User: Glycine stands out at this site on a bacterial DUF469 domain-containing protein: four in a row line one strand.

The target is MKKRLRKKKHVEEFAEWGRQIVIHRNCSEKFDEFLDAFIEEAIEANTCYCGGGGCKDELDAIVELGRRSQGSDNRLQKIVAWLEARTDVESWQIGEEFDLWHGVYKDLNEGI

The starting 73-residue minibinder is MKVKLFYFDANDNLHRLQVPESELEKYYTKRRGNEIFLFEKGQIIELDGKRVRFDVAIPLDKGKEVVAYFVEV

Co-folded model of the target and the binder:
Amino acid sequence: MKKRLRKKKHVEEFAEWGRQIVIHRNCSEKFDEFLDAFIEEAIEANTCYCGGGGCKDELDAIVELGRRSQGSDNRLQKIVAWLEARTDVESWQIGEEFDLWHGVYKDLNEGI
Amino acid sequence: MKVKLFYFDANDNLHRLQVPESELEKYYTKRRGNEIFLFEKGQIIELDGKRVRFDVAIPLDKGKEVVAYFVEV
Repeated sequence: MKKRLRKKKHVEEFAEWGRQIVIHRNCSEKFDEFLDAFIEEAIEANTCYCGGGGCKDELDAIVELGRRSQGSDNRLQKIVAWLEARTDVESWQIGEEFDLWHGVYKDLNEGI
Repeated sequence: MKVKLFYFDANDNLHRLQVPESELEKYYTKRRGNEIFLFEKGQIIELDGKRVRFDVAIPLDKGKEVVAYFVEV
């Protein structure tokens, strides 16, 4: 397969990687303020993107970490460092890596 | 942002949900190129006349697209 087509289809070296991150907060209040900080400081500051859901004391997100060549592993490490530094985060779980475009997502809560 | 909504029926068949943007806006937030549907995992709501449970929202294309999956209940 030619390079241009591999890039257009998001395969091989152009695959884009994601992980689930489930965050448990130590309080149920100010979820919107926490969400804004997470998106701005952990996700966007590290050239990542996310989607998901949550409210109160839990955020369950899928994070777009990018390609290997864009430093997907390093971006994850920076997100984890942000979580470690937050005094309002009690714990978190990080799911298995999956291909965002072509992969099968495996929920942390559904099948070990 | 482009939002695609799907649900799995009782037989695991995939269907597209068609929901007006005004109905969707109460469930997600646009923040600097990211959008997040504000559901708890497993929350049951009514969309397009269907009772569905939120499963996952997957960002694509640098957050320009989100694909959200639900399960019929």

How do they meet?

Advisor: Binder Phe37 hydrogen-bonds backbone to backbone with target Gly52, while binder Pro59 and Leu60 rest on target Ile62 and Trp101, respectively. All structures and binding effects here are computed, not measured, and may be mistaken.

User: Taking that binder as the baseline, what about isoleucine 36 to tyrosine, valine 56 to tyrosine, proline 59 to glutamate and leucine 60 to serine?

Advisor: Predicted affinity decreases sharply, and no reliable pose emerges. The old side chains covered the target's glycine strand, Ile62, Leu100 and Trp101. Adding bulk and polarity there plausibly spoils the fit, though no single edit can be blamed.

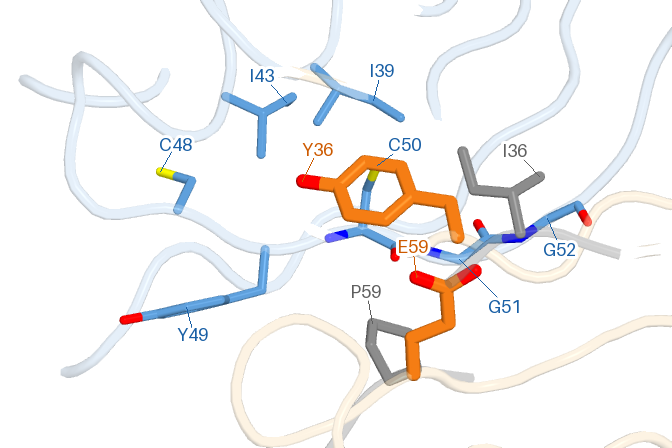
Isoleucine 36 to tyrosine and proline 59 to glutamate on the earlier pose near target Tyr49 to Gly52, with old side chains gray, new ones orange and target residues blue. These views use one predicted model apiece and draw its polar contacts as dashes; a bond that most other predictions lack is treated as absent in the text.

User: And glutamate 35 to glycine, phenylalanine 37 to isoleucine and leucine 38 to phenylalanine?

Advisor: This is expected to be a stronger binder and becomes the baseline. Leu38 hardly reached the target, whereas Phe38 nestles against its Leu35, Ile39, Leu59, Ala61 and Cys50 to Gly53. Glycines lack side chains, probably leaving room for the ring. Binder Ile37 keeps the backbone bond, and as the pose shifts, binder Lys30 pairs with target Asp32 and Asp36 while Arg31 disengages.

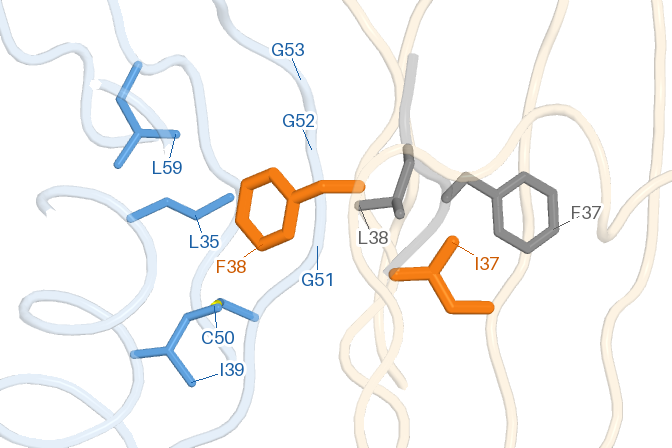
Leucine 38 to phenylalanine and phenylalanine 37 to isoleucine on the new pose, near target Leu35, Ile39 and Gly52.

User: What follows from isoleucine 36 to alanine, isoleucine 37 to tyrosine and proline 59 to alanine?

Advisor: The predicted effect is strongly negative. Binder Pro59 touched target Tyr49, Cys50, Ile62 and Glu64, but alanine reaches only Cys50. Binder Ala36 gives up target Ile39 and Glu44, while Tyr37 retains the backbone bond. Lost packing may explain the combined result.

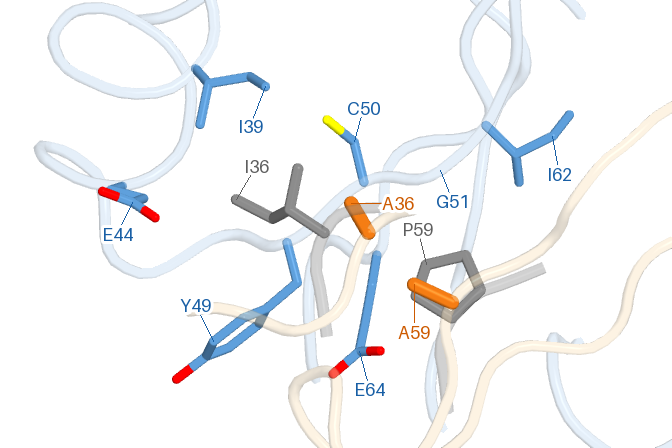
Proline 59 to alanine and isoleucine 36 to alanine, near target Ile39, Tyr49 and Ile62.

User: How about lysine 26 to tyrosine, arginine 32 to lysine and proline 59 to valine?

Advisor: Predicted affinity decreases. Binder Arg32 formed salt bridges with target Glu40 and Glu44; lysine, with its smaller charged group, keeps only Glu40. Binder Val59 misses target Ile62 and Glu64, and Ile37 loses its backbone bond. Position 26 stays clear of the target.

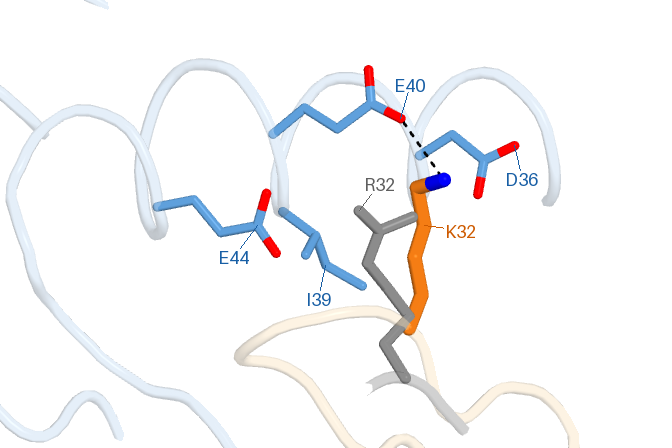
Arginine 32 to lysine, near target Glu40 and Glu44.

User: Suppose the step is phenylalanine 38 to tryptophan, glutamate 40 to aspartate and leucine 60 to phenylalanine?

Advisor: That is predicted to be harmful. Despite its size, binder Trp38 loses target Ile39, Cys50, Gly51 and Ala61, and the neighbouring backbone bond to target Gly52 disappears. The double ring may be too large to settle in. The other edited positions keep their partners.

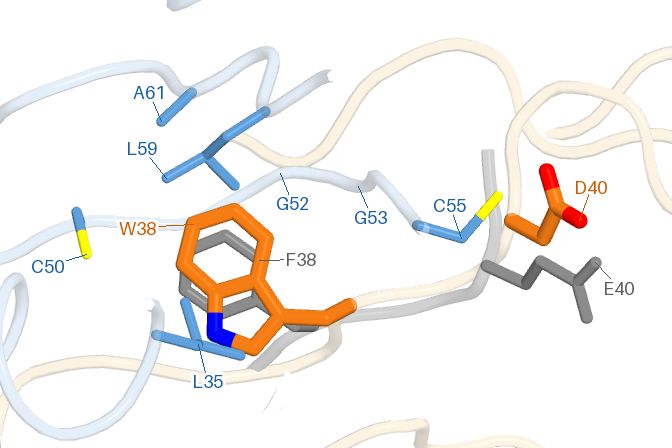
Phenylalanine 38 to tryptophan and glutamate 40 to aspartate, near target Leu35, Gly52 and Cys55.

User: What about alanine 10 to lysine, threonine 29 to leucine, glutamate 40 to proline and lysine 62 to arginine?

Advisor: Predicted affinity increases, so all four carry forward. Thr29 only grazed the target, while the more hydrophobic Leu29 lies against its Phe31 and Gly54. Binder Pro40 leaves target Cys55, and removing a glutamate may suit this acidic neighbourhood. Binder Arg62 preserves lysine's contacts with target Tyr49 and Glu64, and Lys10 makes no lasting contact. The credit cannot be divided.

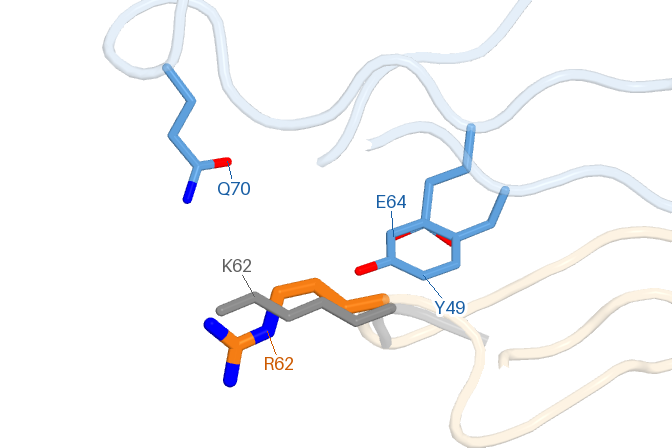
Lysine 62 to arginine, near target Tyr49 and Glu64.

User: And isoleucine 37 to tyrosine, phenylalanine 39 to asparagine and glycine 63 to glutamine?

Advisor: This is expected to be a much weaker binder, with no trustworthy pose. Binder Ile37 and Phe39 bonded to the backbone of target Gly52 and Gly54, and binder Gly63 to target Glu64. Asparagine favors strands less than phenylalanine, and glutamine bends less freely than glycine, so the backbone may be disturbed.

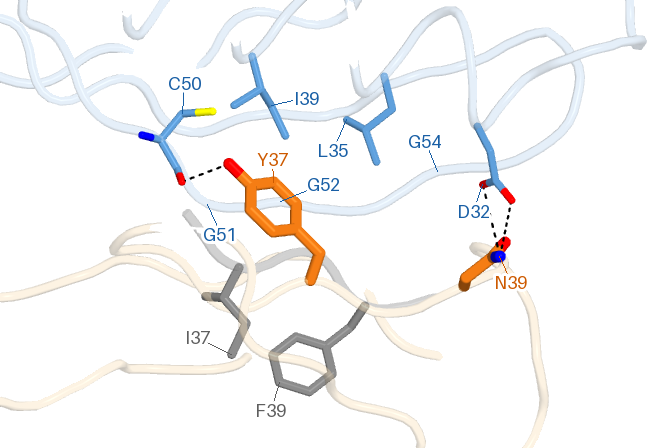
Isoleucine 37 to tyrosine and phenylalanine 39 to asparagine, near target Gly52 and Gly54.

User: What happens with tyrosine 28 to isoleucine, arginine 31 to glutamate and valine 56 to arginine?

Advisor: The step is predicted to be harmless, but brings no clear gain, so the baseline stands. Positions 28 and 31 have no persistent target contact before or after. Binder Arg56 touches target Ile62 and Tyr105 as valine did, perhaps through the hydrocarbon part of its side chain.

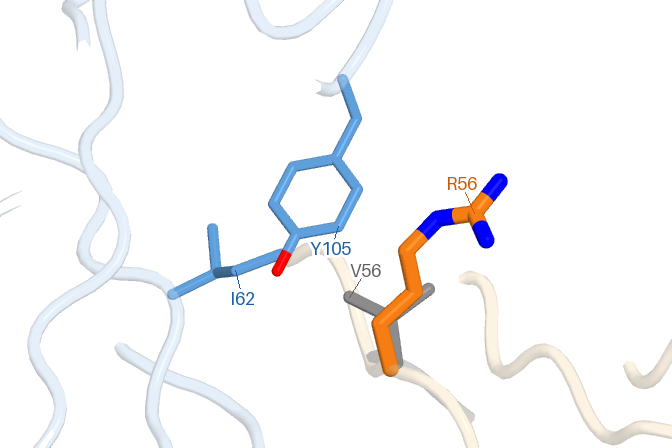
Valine 56 to arginine, near target Ile62 and Tyr105.

User: How do leucine 29 to glutamine, phenylalanine 38 to asparagine and glycine 63 to tyrosine fare?

Advisor: Predicted affinity decreases greatly. Binder Asn38 abandons most of the ring's packing, the pose moves, and Lys30 loses its salt bridges. The new residues hydrogen-bond to target Asp36, Gly54 and Cys50, respectively, but that apparently cannot replace a filled hydrophobic pocket.

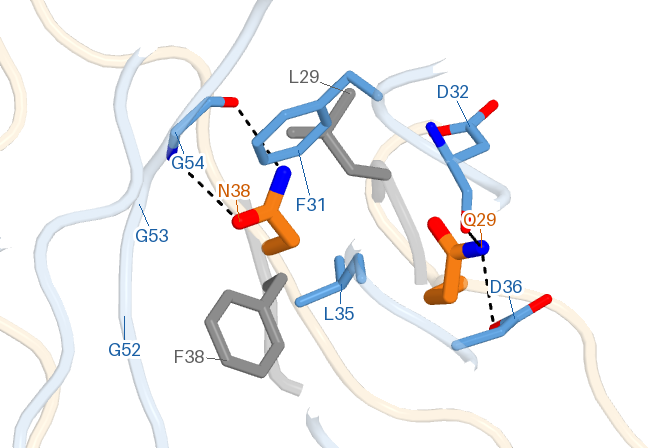
Phenylalanine 38 to asparagine and leucine 29 to glutamine, near target Leu35, Asp36 and Gly54.

User: What of arginine 32 to threonine, isoleucine 37 to serine, leucine 60 to methionine and glycine 63 to glutamate?

Advisor: The predicted effect is negative. Binder Thr32 cannot reproduce arginine's salt bridges, and Met60 leaves target Leu100 and Trp101. Binder Glu63 loses the backbone bond to target Glu64, possibly through charge repulsion, and Arg62 lets go too. Binder Ser37 keeps its strand bond.

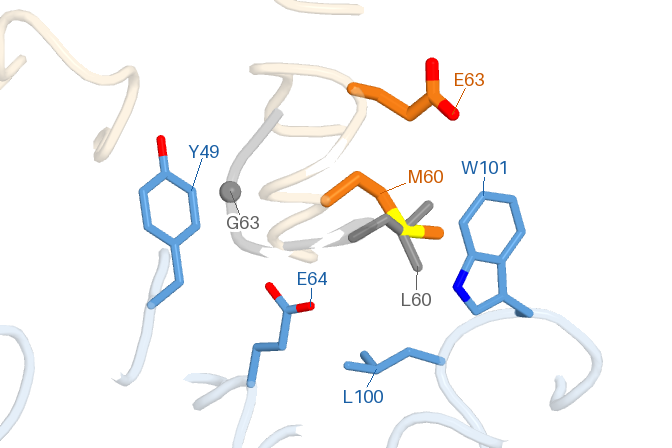
Leucine 60 to methionine and glycine 63 to glutamate, near target Glu64, Leu100 and Trp101.

User: And isoleucine 36 to leucine, lysine 41 to glutamine, alanine 57 to tyrosine and arginine 62 to proline?

Advisor: Together they are predicted to be very harmful. Neutral Gln41 keeps its backbone bond to target Gly54 but forfeits lysine's salt bridges with target Glu58 and Asp60. Binder Pro62, lacking a backbone hydrogen to donate, exchanges target Tyr49 and Glu64 for Leu100 and Trp101. New packing by binder Leu36 and Tyr57 seems insufficient compensation.

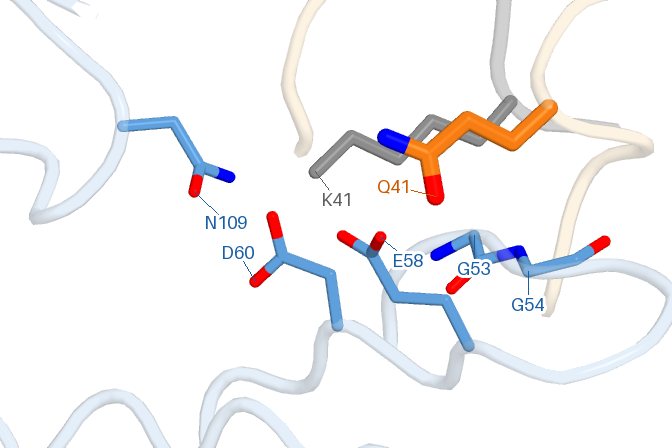
Lysine 41 to glutamine, near target Gly54, Glu58 and Asp60.

User: What about isoleucine 37 to aspartate, aspartate 55 to tyrosine and arginine 62 to tyrosine?

Advisor: A weaker binder is expected, which the contacts do not explain. Binder Tyr55 removes a like charge near target Asp107 and Glu110, Tyr62 adds hydrogen bonds to target Glu16 and Gln70, and Asp37 keeps its backbone bond. Aspartate's poor fit in strands is one possible cost.

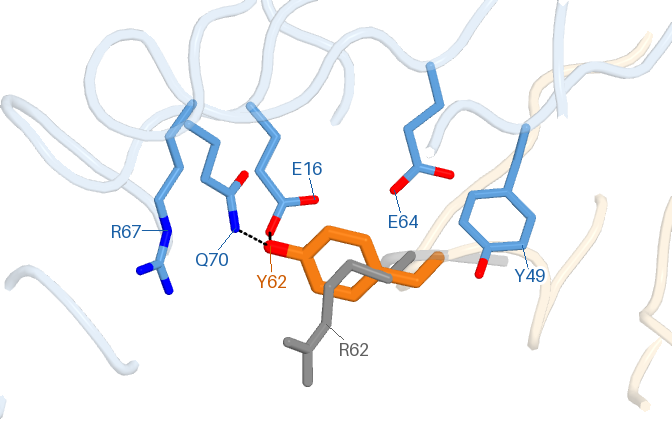
Arginine 62 to tyrosine, near target Glu16, Tyr49 and Gln70.

User: How about arginine 32 to asparagine, isoleucine 37 to glutamate and phenylalanine 38 to leucine?

Advisor: Predicted affinity decreases. Binder Leu38 touches only target Leu35, Gly51 and Gly52, suggesting it underfills the pocket. Binder Asn32 trades salt bridges for a hydrogen bond to target Glu44. Although binder Glu37 adds a backbone bond to target Cys50, that does not rescue the step.

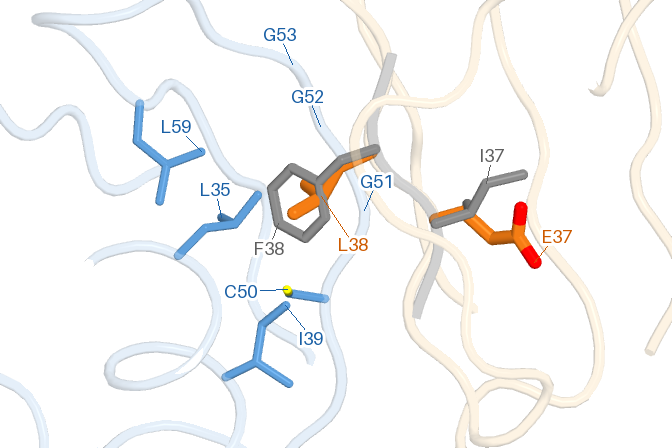
Phenylalanine 38 to leucine and isoleucine 37 to glutamate, near target Leu35, Cys50 and Gly52.

User: And tyrosine 28 to isoleucine, isoleucine 36 to alanine and valine 66 to isoleucine?

Advisor: These are predicted to be helpful and enter the baseline. Binder Ala36 keeps target Ile39 but releases Cys50, whose backbone now bonds with binder Gly35 and Ile37. The smaller side chain may let the strands close up. Binder Ile66 just brushes Cys50, and Ile28 stays away. Alanine 36 also appeared in an earlier losing step, so that loss may reflect its companion edits.

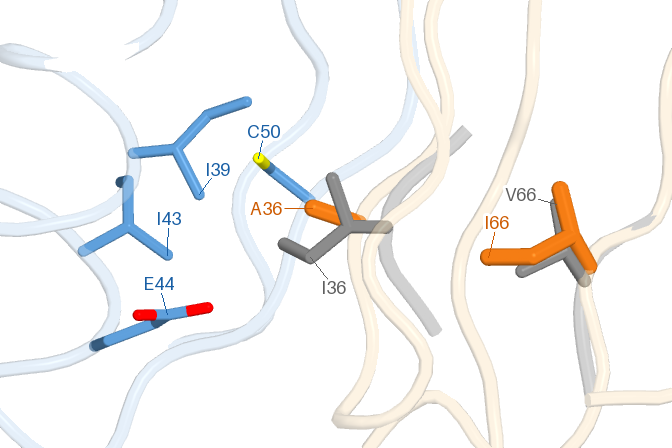
Isoleucine 36 to alanine and valine 66 to isoleucine, near target Ile39 and Cys50.

User: What comes of leucine 29 to aspartate, phenylalanine 38 to tyrosine and leucine 60 to phenylalanine?

Advisor: The predicted effect is heavily negative, although binder Tyr38 and Phe60 keep their predecessors' partners. Burying tyrosine's hydroxyl could be costly, and binder Asp29 puts negative charge near target Asp32, which loses its salt bridge to binder Lys30. Binder Ile37 also loses its bond to target Cys50.

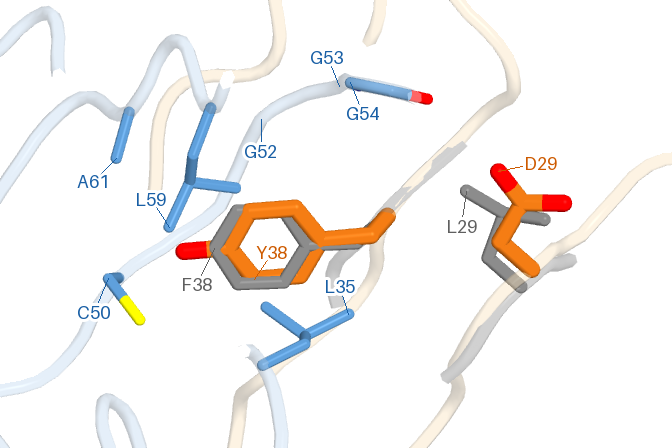
Phenylalanine 38 to tyrosine and leucine 29 to aspartate, near target Leu35, Gly54 and Leu59.

User: And arginine 32 to asparagine, glycine 35 to glutamate, phenylalanine 38 to lysine and phenylalanine 54 to leucine?

Advisor: Expect a far weaker binder. Lys38 leaves most of the pocket and pairs with target Asp32, as a charge avoiding burial might. Binder Asn32 and Glu35 lose their contacts, Leu54 scarcely reaches the target's glycines, and binder Lys30's salt bridges vanish.

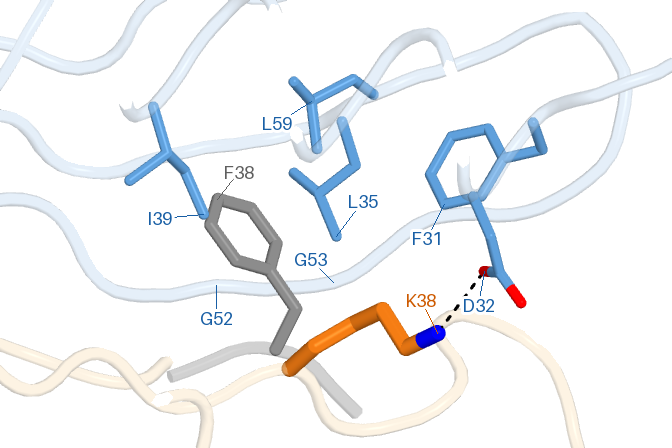
Phenylalanine 38 to lysine, near target Asp32, Leu35 and Ile39.

User: Which design is best overall?

Advisor: The baseline that gained Ile28, Ala36 and Ile66. It has a confidently modelled interface and is expected to be a much stronger binder than the start.

Its sequence is MKVKLFYFDKNDNLHRLQVPESELEKYILKRRGNGAIFFPKGQIIELDGKRVRFDVAIPLDRGKEIVAYFVEV

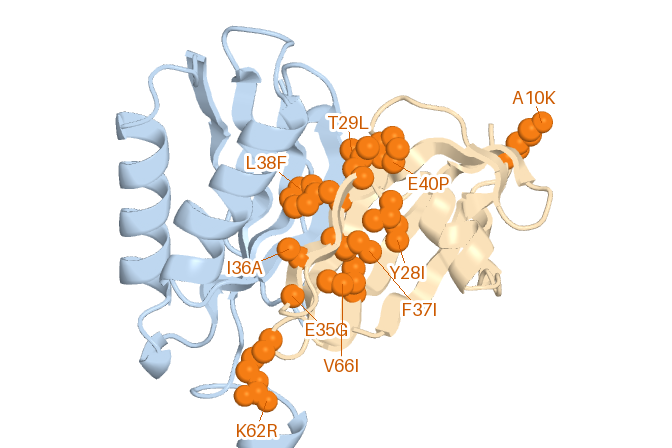
The final complex, with the target pale blue, the binder pale orange and side chains that differ from the start as orange spheres.

User: So what does this target want?

Advisor: The predictions favor a binder strand running along target Cys50 to Gly54, bonded through the backbones of Gly35, Ile37, Phe39 and Lys41, with a small alanine at 36. Phenylalanine at 38 fills the pocket between the glycines and target Leu35, Ile39, Leu59 and Ala61.

Positive side chains at binder positions 30, 32 and 41 meet the acidic rim. Binder Pro59 covers target Tyr49 and Ile62, Leu60 meets target Leu100 and Trp101, and the backbones of binder Arg62 and Gly63 hold target Glu64.

Because edits came in groups, individual preferences remain inferences. The predictions argue against smaller, larger or polar replacements for Phe38, removing the rim salt bridges, acidic residues at 29, 37 or 63, and replacing Pro59 or Gly63.